Biochemist: The starting design is an antibody Fv against a gamma-glutamylcyclotransferase family protein from Betaproteobacteria.

Starting design: VH: EVQLVQSGAEVKKPGASVKVSCKASGYTFTELYMHWVRQAPGQGLEWIGYIYPGVDVATYRRKFQGRVTMTADTSTSTVYMELSSLRSEDTAVYYCARLWIDDEISYIDYWGQGTLVTVSS VL: DVQVTQSPSSLSASVGDRVTITCRSSQSPLQSDIPLVFSWYLHKPGKAPQLLIYENSIRASGVPDRFSGSGSGTDFTLTISSLQPEDFATYYCQQIAPGSWTFGQGTKVEIK

Target: MQHALFIYGTLMPGLRLEAEMHGARFVGAAQVPGRLVDVGRYPGLLHGEGQVTGEVYEVDDAHLARLDAVEDMVPGHRAASQYWREEVTVVGGPLHGQRVQTYVYNCPTEDCTPIGHGDYRRYIREVGRES

Predicted structure:
């Protein structure tokens, strides 16, 4: 089965975990509703006002299971999961209205730096972070 | 019957590495997480991290990040935990433990017998 | 990392006594409406830990009904309603949290 997955952080091409997306089919650039924070070497997407910039890929069941483990998502146990995979709707552009899955950050964020513009690629250039 | 059988005791010098094995049997090895927990003499239990053997991906407690590596070998149903740059305070009994997961419920249900690692100068 | 404070660190009790052990998490559920999740273990020297309670209040298979777990928010309690000779051991809570499956420091229950 194929799944539409929205990624917005270190899984994207050119970033630290890009290899984990090898074999996935690129669908297109997109935004989803929410806000973005820097949680320490990687970002977290949160529900809320704003938009988060990223990319939509198609992955099969086995690939999705691997990504769940990489994102420290324990199936069926949200309290144990750093990220929780949820369905969201793409806003704007050619993929507008498409239902996609994404990893929503599931840990406390009171000490995290907001990424106000919602764009992790832009953010790492601004702060000079290596991928 | 589920069994977790660990490798034997180790004696190491400070600065060395140790690799402890945990062989699983009695269930589908690739379907459940394996945790590592230790107990230093006179101290409580301390969680180190876990690995999902199905895809050989691990998560580590921050304290151990950079010193611990967990791997899985599906051909032998064995997980490994390697701890590097050993110090005297790493002296402990190290346990592997299986995480059971069933729809919104998870708990550690089976433990290995423990492996004593002694770090002495 | 989440810190878990377990109290008391030790206690002396007689067979038949009611024993209460508490754990408190440094983590608040402010970000999420997901309740905190605790497990409880019994540990005797030379043996592997034994699961008593999971999901805050559910007894593990084969655990006698004198053991119960309760709590909400950040405070969780293990109760032994009538202590038996085999119950003299060290007890640990564990909070289940991402990257931080933190044990309390333990409570040693000794014969009075």
């Amino acid at each position: 089965m194929q799944h539409a997955l929205f990624i917005y952080g270190t899984l994207m091409p050119g970033l630290r975990l890009e290899a984990e997306m090898h074999g996935a089919r690129f669908v297109g650039a997109a935004q989803v509703p929410g806000r973005l924070v820097d949680v320490g070497r990687y970002p977290g997407l949160l529900h809320g006002e704003g938009q988060v910039t990223g990319e939509v890929y198609e992955v099969d069941d086995a690939h999705l299971a691997r990504l769940d483990a990489v994102e420290d998502m324990v199936p069926g146990h949200r309290a144990a999961s750093q990220y929780w995979r949820e369905e969201v709707t793409v806003v704007g552009g050619p993929l507008h209205g498409q239902r996609v899955q994404t990893y929503v950050y599931n840990c406390p964020t009171e000490d995290c730096t907001p990424i106000g513009h919602g764009d992790y690629r832009r953010y790492i250039r601004e702060v000079g972070r290596e991928s | 019957e589920v069994q977790l059988v660990q490798s034997g005791a180790e004696v190491k010098k400070p600065g060395a590495s140790v690799k402890v094995s945990c062989k699983a049997s009695g269930y589908t090895f690739t379907e459940l997480y394996m945790h590592w927990v230790r107990q230093a003499p006179g101290q409580g239990l301390e969680w180190i991290g876990y690995i999902y053997p199905g895809v050989d991906v691990a998560t580590y407690r921050r304290k151990f990040q950079g010193r611990v590596t967990m791997t899985a070998d599906t051909s032998t149903s064995t997980v490994y935990m390697e701890l590097s740059s050993l110090r005297s305070e790493d002296t402990a009994v190290y346990y592997c433990a299986r995480l059971w997961i069933d729809d919104e419920i998870s708990y550690i249900d089976y433990w290995g017998q423990g492996t004593l690692v002694t770090v002495s100068s | 990392d989440v810190q878990v404070t377990q109290s008391p660190s030790s206690l002396s009790a007689s067979v038949g006594d009611r024993v209460t052990i508490t754990c408190r998490s440094s983590q608040s559920p402010l970000q999420s409406d997901i309740p905190l999740v605790f497990s409880w273990y019994l540990h005797k020297p030379g043996k592997a830990p034994q699961l008593l309670i999971y999901e805050n209040s559910i007894r593990a298979s084969g655990v006698p009904d004198r053991f119960s777990g309760s709590g909400s928010g950040t405070d969780f309690t293990l109760t032994i309603s009538s202590l038996q000779p085999e119950d003299f051991a060290t007890y640990y809570c564990q909070q289940i949290a991402p990257g931080s499956w933190t044990f309390g420091q333990g409570t040693k229950v000794e014969i009075k």

How does the antibody sit?

Structural biologist: Every structure and binding outcome here is computed, not measured. Numbering is sequential along each chain; H: and L: mark heavy and light chain residues, and target residues have no prefix.

CDR-H2 lies against a helix bearing R66, A69 and V70, with H:Y50 and H:T59 hydrogen bonding to D72 just beyond it. H:Y33 rests on V74, and CDR-H3 meets H77. CDR-L1 reaches R78, A79, P108 and T109, while L:P98 in CDR-L3 nestles among A80, S81, Q82 and C107.

Biochemist: With that as the template, what do H:W100Y, H:I105N and L:L36P do?

Structural biologist: Predicted binding is improved, and this candidate becomes the template. None of the new residues holds a steady target contact, and H:I105 only grazes G76 beforehand. Elsewhere, L:L30 gains A79, and L:Q31 trades P108 for N106, so the benefit may come indirectly through loop shape.

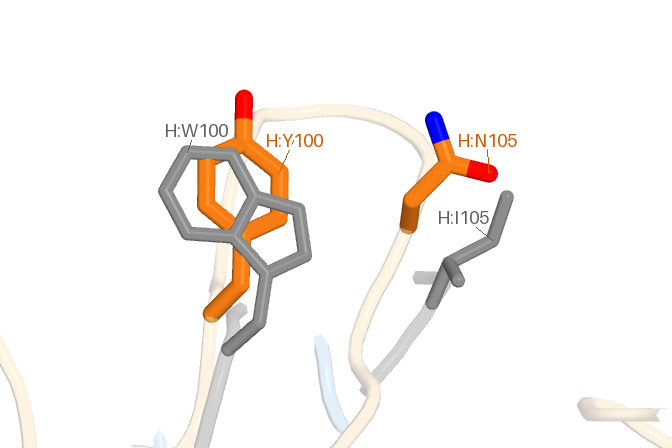
H:I105N and H:W100Y, with old side chains gray and new ones orange; target residues, blue in close-ups, are too distant to appear here. Throughout, dashed lines are the polar contacts of just the one model drawn; some don't hold up in repeat predictions, and the text doesn't count them.

Biochemist: What about H:Y50N, H:V55Y and L:Q31Y?

Structural biologist: That candidate is predicted to bind worse. H:N50 loses the hydrogen bond to D72, and L:Y31 leans on P108 instead of bonding to the N106 and C107 backbone. H:Y55 adds contact with A65, but the pose shifts and H:T59 also loses its D72 bond. The lost polar contacts plausibly outweigh the new packing.

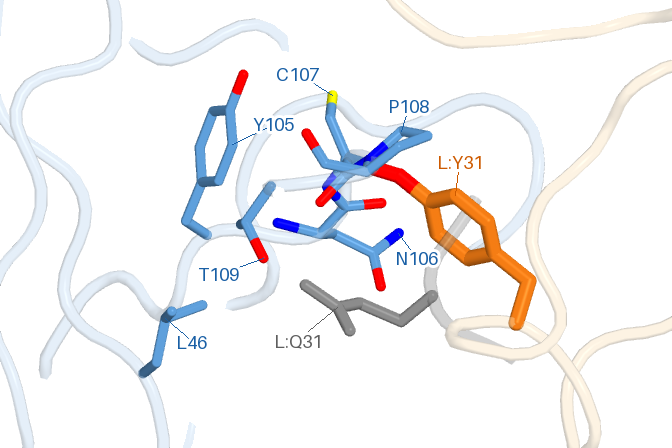
L:Q31Y beside target L46 and Y105 through T109.

Biochemist: And H:Y52I, H:S106I and L:I34V?

Structural biologist: Predicted binding is greatly improved, making this the template. H:I52 keeps the contact with A69, and L:V34 touches A79 as well as R78. H:I106 gives up serine's hydrogen bond but still lies against H77, which now bonds to the backbone of H:D102 and H:N105. CDR-H3 may fit the histidine better, though no single change can take the credit.

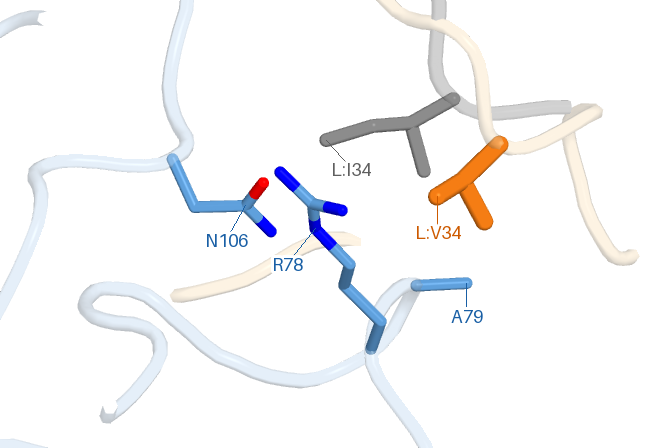
L:I34V with target R78, A79 and N106.

Biochemist: How do H:Y33R, H:V55I and H:T59V fare?

Structural biologist: They reduce predicted binding. H:R33 exchanges packing on V74 for a salt bridge to D72, while H:V59 lacks the hydroxyl that bonds to that aspartate. The pose shifts, and although H:I55 reaches V70, H:I52 and H:V57 lose helix contacts. The salt bridge apparently cannot compensate.

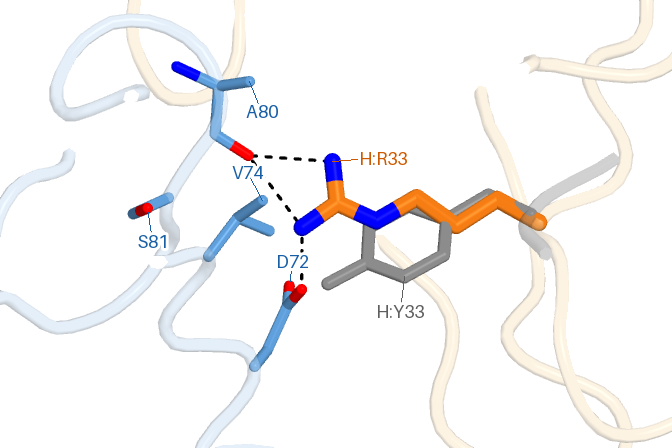
H:Y33R near target D72, V74 and A80, with the old binder laid onto the new pose.

Biochemist: What happens with H:I106T, L:I96F and L:P98R?

Structural biologist: Predicted binding is greatly reduced. The original residues cover H77, A80 and its neighbors, but this candidate cannot be placed reliably, so its contacts are unknown. The larger CDR-L3 side chains may crowd the surface around A80.

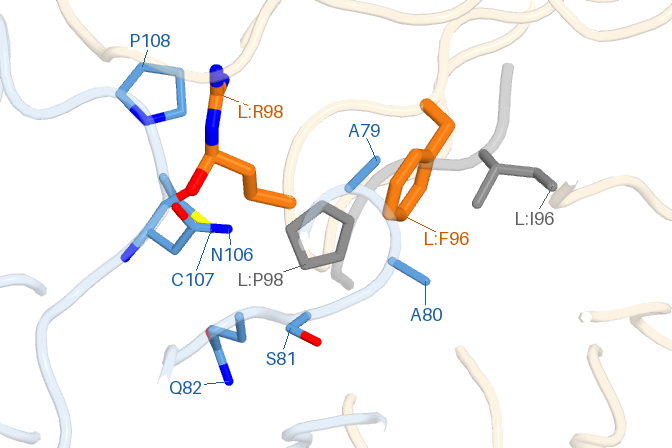
L:P98R and L:I96F with target A79 through Q82 and N106 through P108.

Biochemist: And H:Y50H, H:I52W and H:T59Y?

Structural biologist: This combination is predicted to bind worse. H:H50 still bonds to D72, and H:W52 still meets A69. H:Y59 packs against D72 and Q82 but moves its hydrogen bond from D72 to the V70 backbone, and H:V55 loses its backbone bond to R66. With so much retained, the cause is unclear.

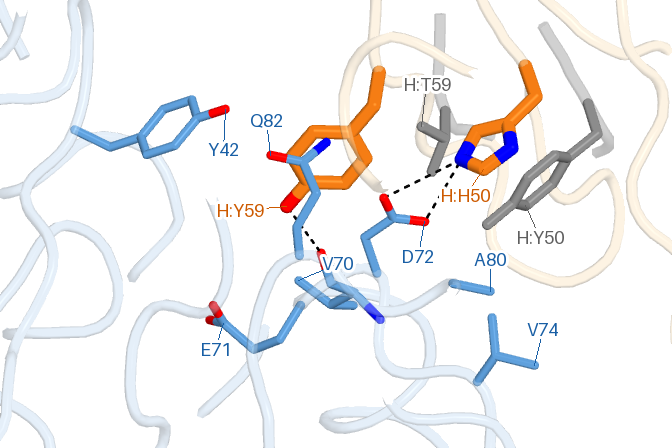
H:T59Y and H:Y50H near target V70, D72 and Q82.

Biochemist: What comes of H:E104D, H:I106S and L:Q31S?

Structural biologist: Predicted binding is reduced. H:D104 only brushes H77, like the glutamate, and H:S106 stays against it. L:S31 bonds to the N106 and C107 backbone, whereas this template's glutamine has no stable partner. However, H:T59 lets go of D72, which may cost more.

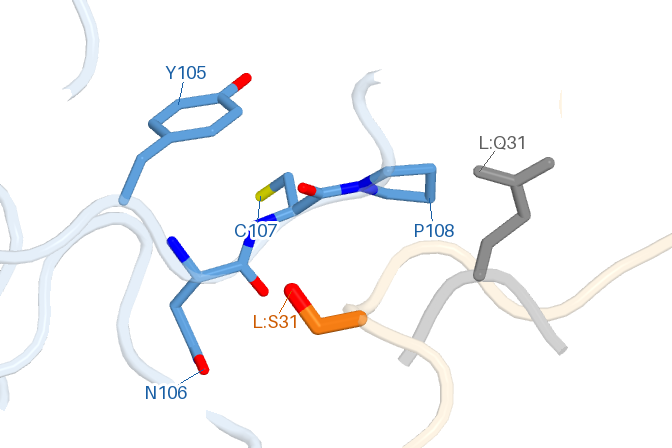
L:Q31S beside target Y105 through P108, with the old binder overlaid on the new pose.

Biochemist: What does H:Y50N do alone?

Structural biologist: It reduces predicted binding. Asparagine seems too short to replace the tyrosine's hydrogen bond to D72. H:T59 loses its own D72 bond and H:I52 leaves A69, suggesting that the tyrosine also helps seat its neighbors.

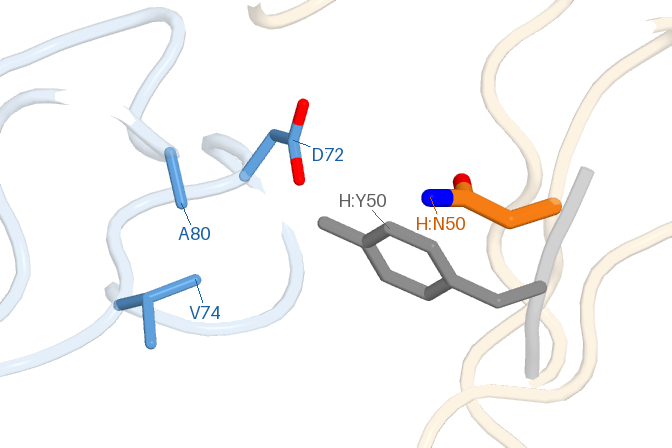
H:Y50N with target D72, V74 and A80.

Biochemist: How about H:I106A, L:Q31R and L:P35K?

Structural biologist: Predicted binding is essentially unchanged, so the template stays. H:A106 still touches H77, now joined by H:I101, and L:K35 skims A79 as the proline does. L:R31 gains contacts with N106 and C107 but brings positive charge near R78. Gains and costs may cancel.

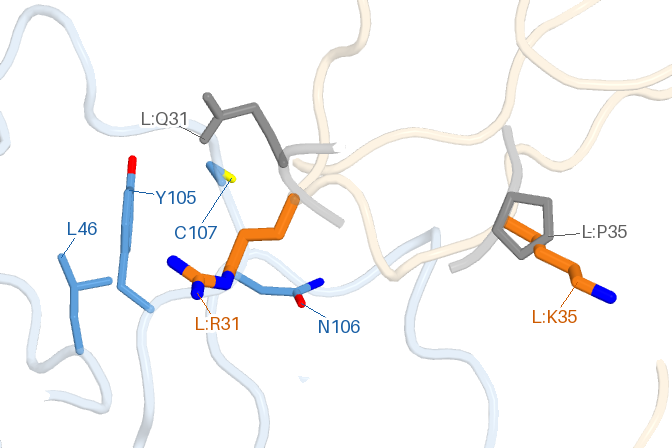
L:Q31R and L:P35K with target L46, Y105, N106 and C107.

Biochemist: And L:D33N by itself?

Structural biologist: This candidate is predicted to bind better and becomes the template. The change removes a salt bridge to R78, leaving the asparagine without a lasting contact. Meanwhile L:L30 settles on A79, L:Q31 pairs backbones with N106, and H:I101 meets H77. Perhaps the salt bridge holds CDR-L1 in a less useful position.

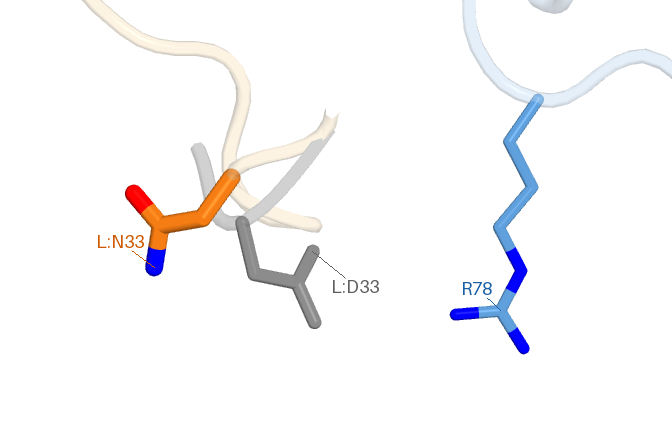
L:D33N beside target R78.

Biochemist: What follows from H:T59A, H:N105R and L:P29Y?

Structural biologist: Predicted binding is reduced. H:A59 cannot keep threonine's bond to D72. H:R105 preserves the backbone bond to H77, and L:Y29, like proline, hardly reaches P108. Nearby, L:S28 loses P108 and E110, and L:S32 loses its backbone bond to N106. Either chain could be responsible.

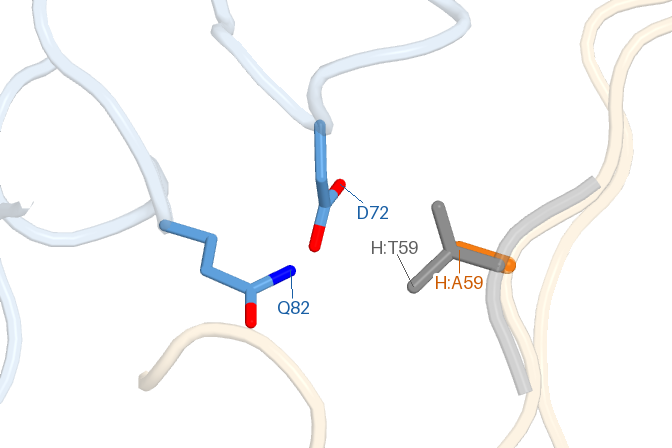
H:T59A with target D72 and Q82.

Biochemist: How does L:P98T compare?

Structural biologist: It is predicted to bind far worse. Threonine keeps most of proline's packing and even adds hydrogen bonds to the A79 and Q82 backbone. Yet L:I96 leaves A80, H:I101 leaves H77, and H:T59 loses its D72 bond. Proline's rigid ring probably sets a loop shape that the wider interface depends on.

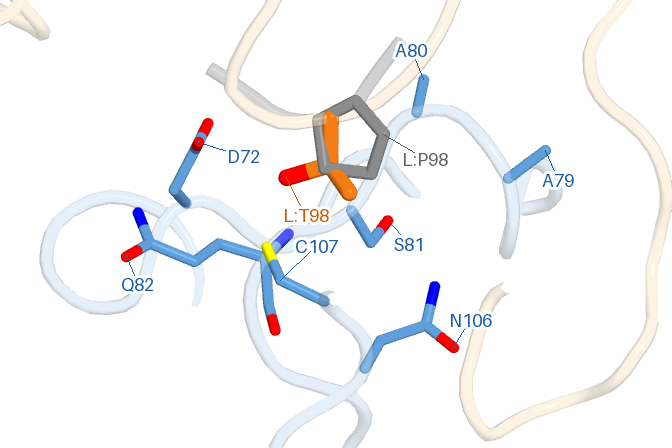
L:P98T among target A79 through Q82 and C107.

Biochemist: And H:V57R, L:S28N and L:P98Y?

Structural biologist: Together they greatly reduce predicted binding. H:R57 gains a salt bridge to D72 but gives up R66 and A69, and L:N28 loses P108 and E110. L:Y98 covers much of proline's site and extends to D72. Losing the proline may again matter, though the accompanying changes blur its share.

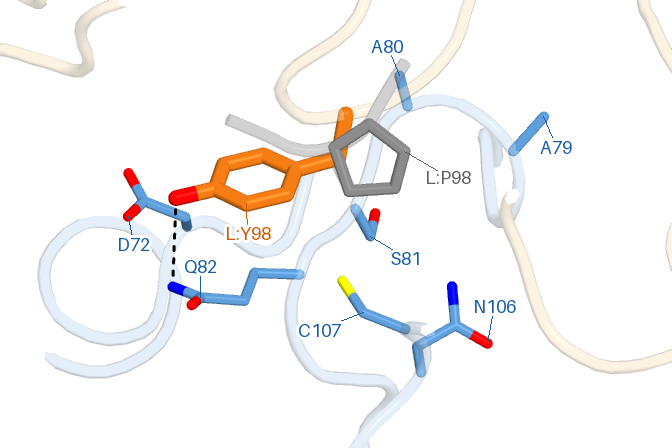
L:P98Y with target D72, A79 through Q82 and C107.

Biochemist: What about L:P29L?

Structural biologist: That candidate is predicted to bind worse. Proline only grazes P108, and leucine does little more at C107 and P108. However, L:S28 loses P108 and E110, as it does in the candidate carrying L:P29Y, and H:T59 loses its D72 bond. This proline likely positions its neighbor.

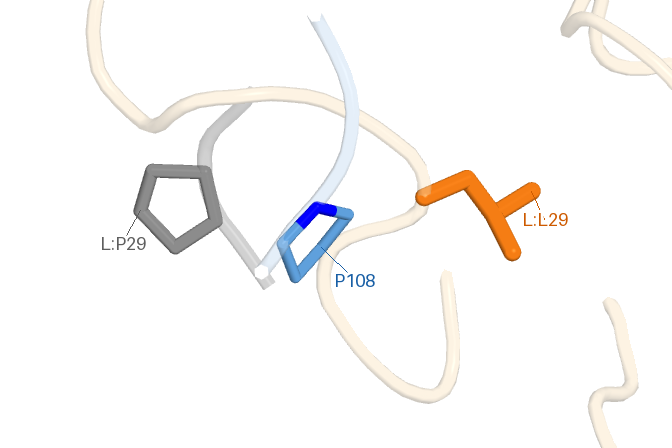
L:P29L near target P108, with the old binder laid onto the new pose.

Biochemist: And L:I96H, L:P98S and L:W101G?

Structural biologist: Predicted binding is greatly reduced. In the template, L:I96 and L:P98 press against A80, with L:W101 at its fringe. No dependable pose emerges for the candidate, so I can only suspect that CDR-L3 loses its shape and nonpolar surface.

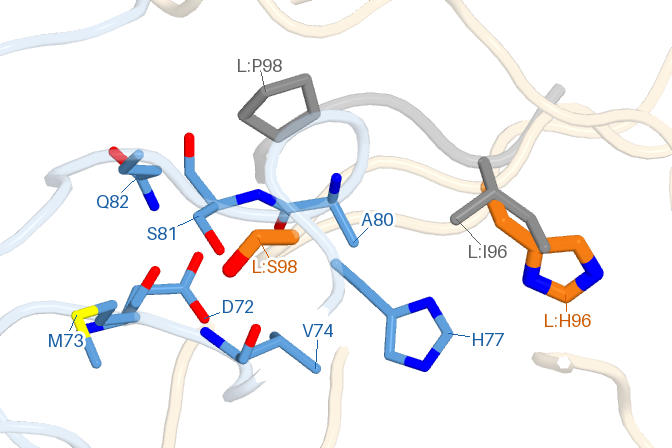
L:P98S and L:I96H near target H77, A80, S81 and Q82, with the candidate laid onto the template's pose.

Biochemist: Which design comes out best overall?

Structural biologist: The template carrying H:Y52I, H:W100Y, H:I105N, H:S106I, L:D33N, L:I34V and L:L36P. It is predicted to bind far better than the start, with a confidently modelled interface.

Its sequence: VH: EVQLVQSGAEVKKPGASVKVSCKASGYTFTELYMHWVRQAPGQGLEWIGYIIPGVDVATYRRKFQGRVTMTADTSTSTVYMELSSLRSEDTAVYYCARLYIDDENIYIDYWGQGTLVTVSS VL: DVQVTQSPSSLSASVGDRVTITCRSSQSPLQSNVPPVFSWYLHKPGKAPQLLIYENSIRASGVPDRFSGSGSGTDFTLTISSLQPEDFATYYCQQIAPGSWTFGQGTKVEIK

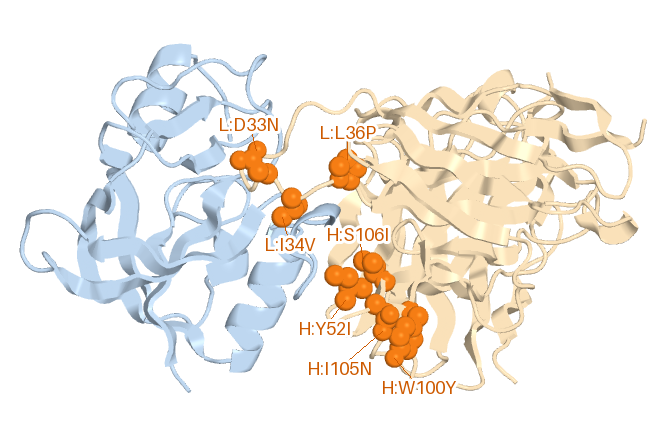
The whole final complex, with the target pale blue, the binder pale orange and side chains that differ from the start as orange spheres.

Biochemist: So what does this target want from a binder?

Structural biologist: The predictions favor hydroxyl groups at H:Y50 and H:T59 for D72, with aliphatic H:I52 and H:V57 against the adjacent helix. Around H77, they favor backbone hydrogen bonds from H:D102 and H:N105 and nonpolar packing from H:I101 and H:I106, although alanine at H:106 is tolerated in one combination. On the light chain, they favor proline at L:98 beside nonpolar L:I96, proline at L:29, and neutral asparagine over aspartate at L:33, with CDR-L1 lying along N106 through E110.

The evidence is firmest for H:Y50, L:P29, L:N33 and L:P98, where single changes isolate the effect. The predictions argue against replacing those prolines, crowding CDR-L3, or adding salt bridges and hydrogen bonds at the expense of the surrounding fit.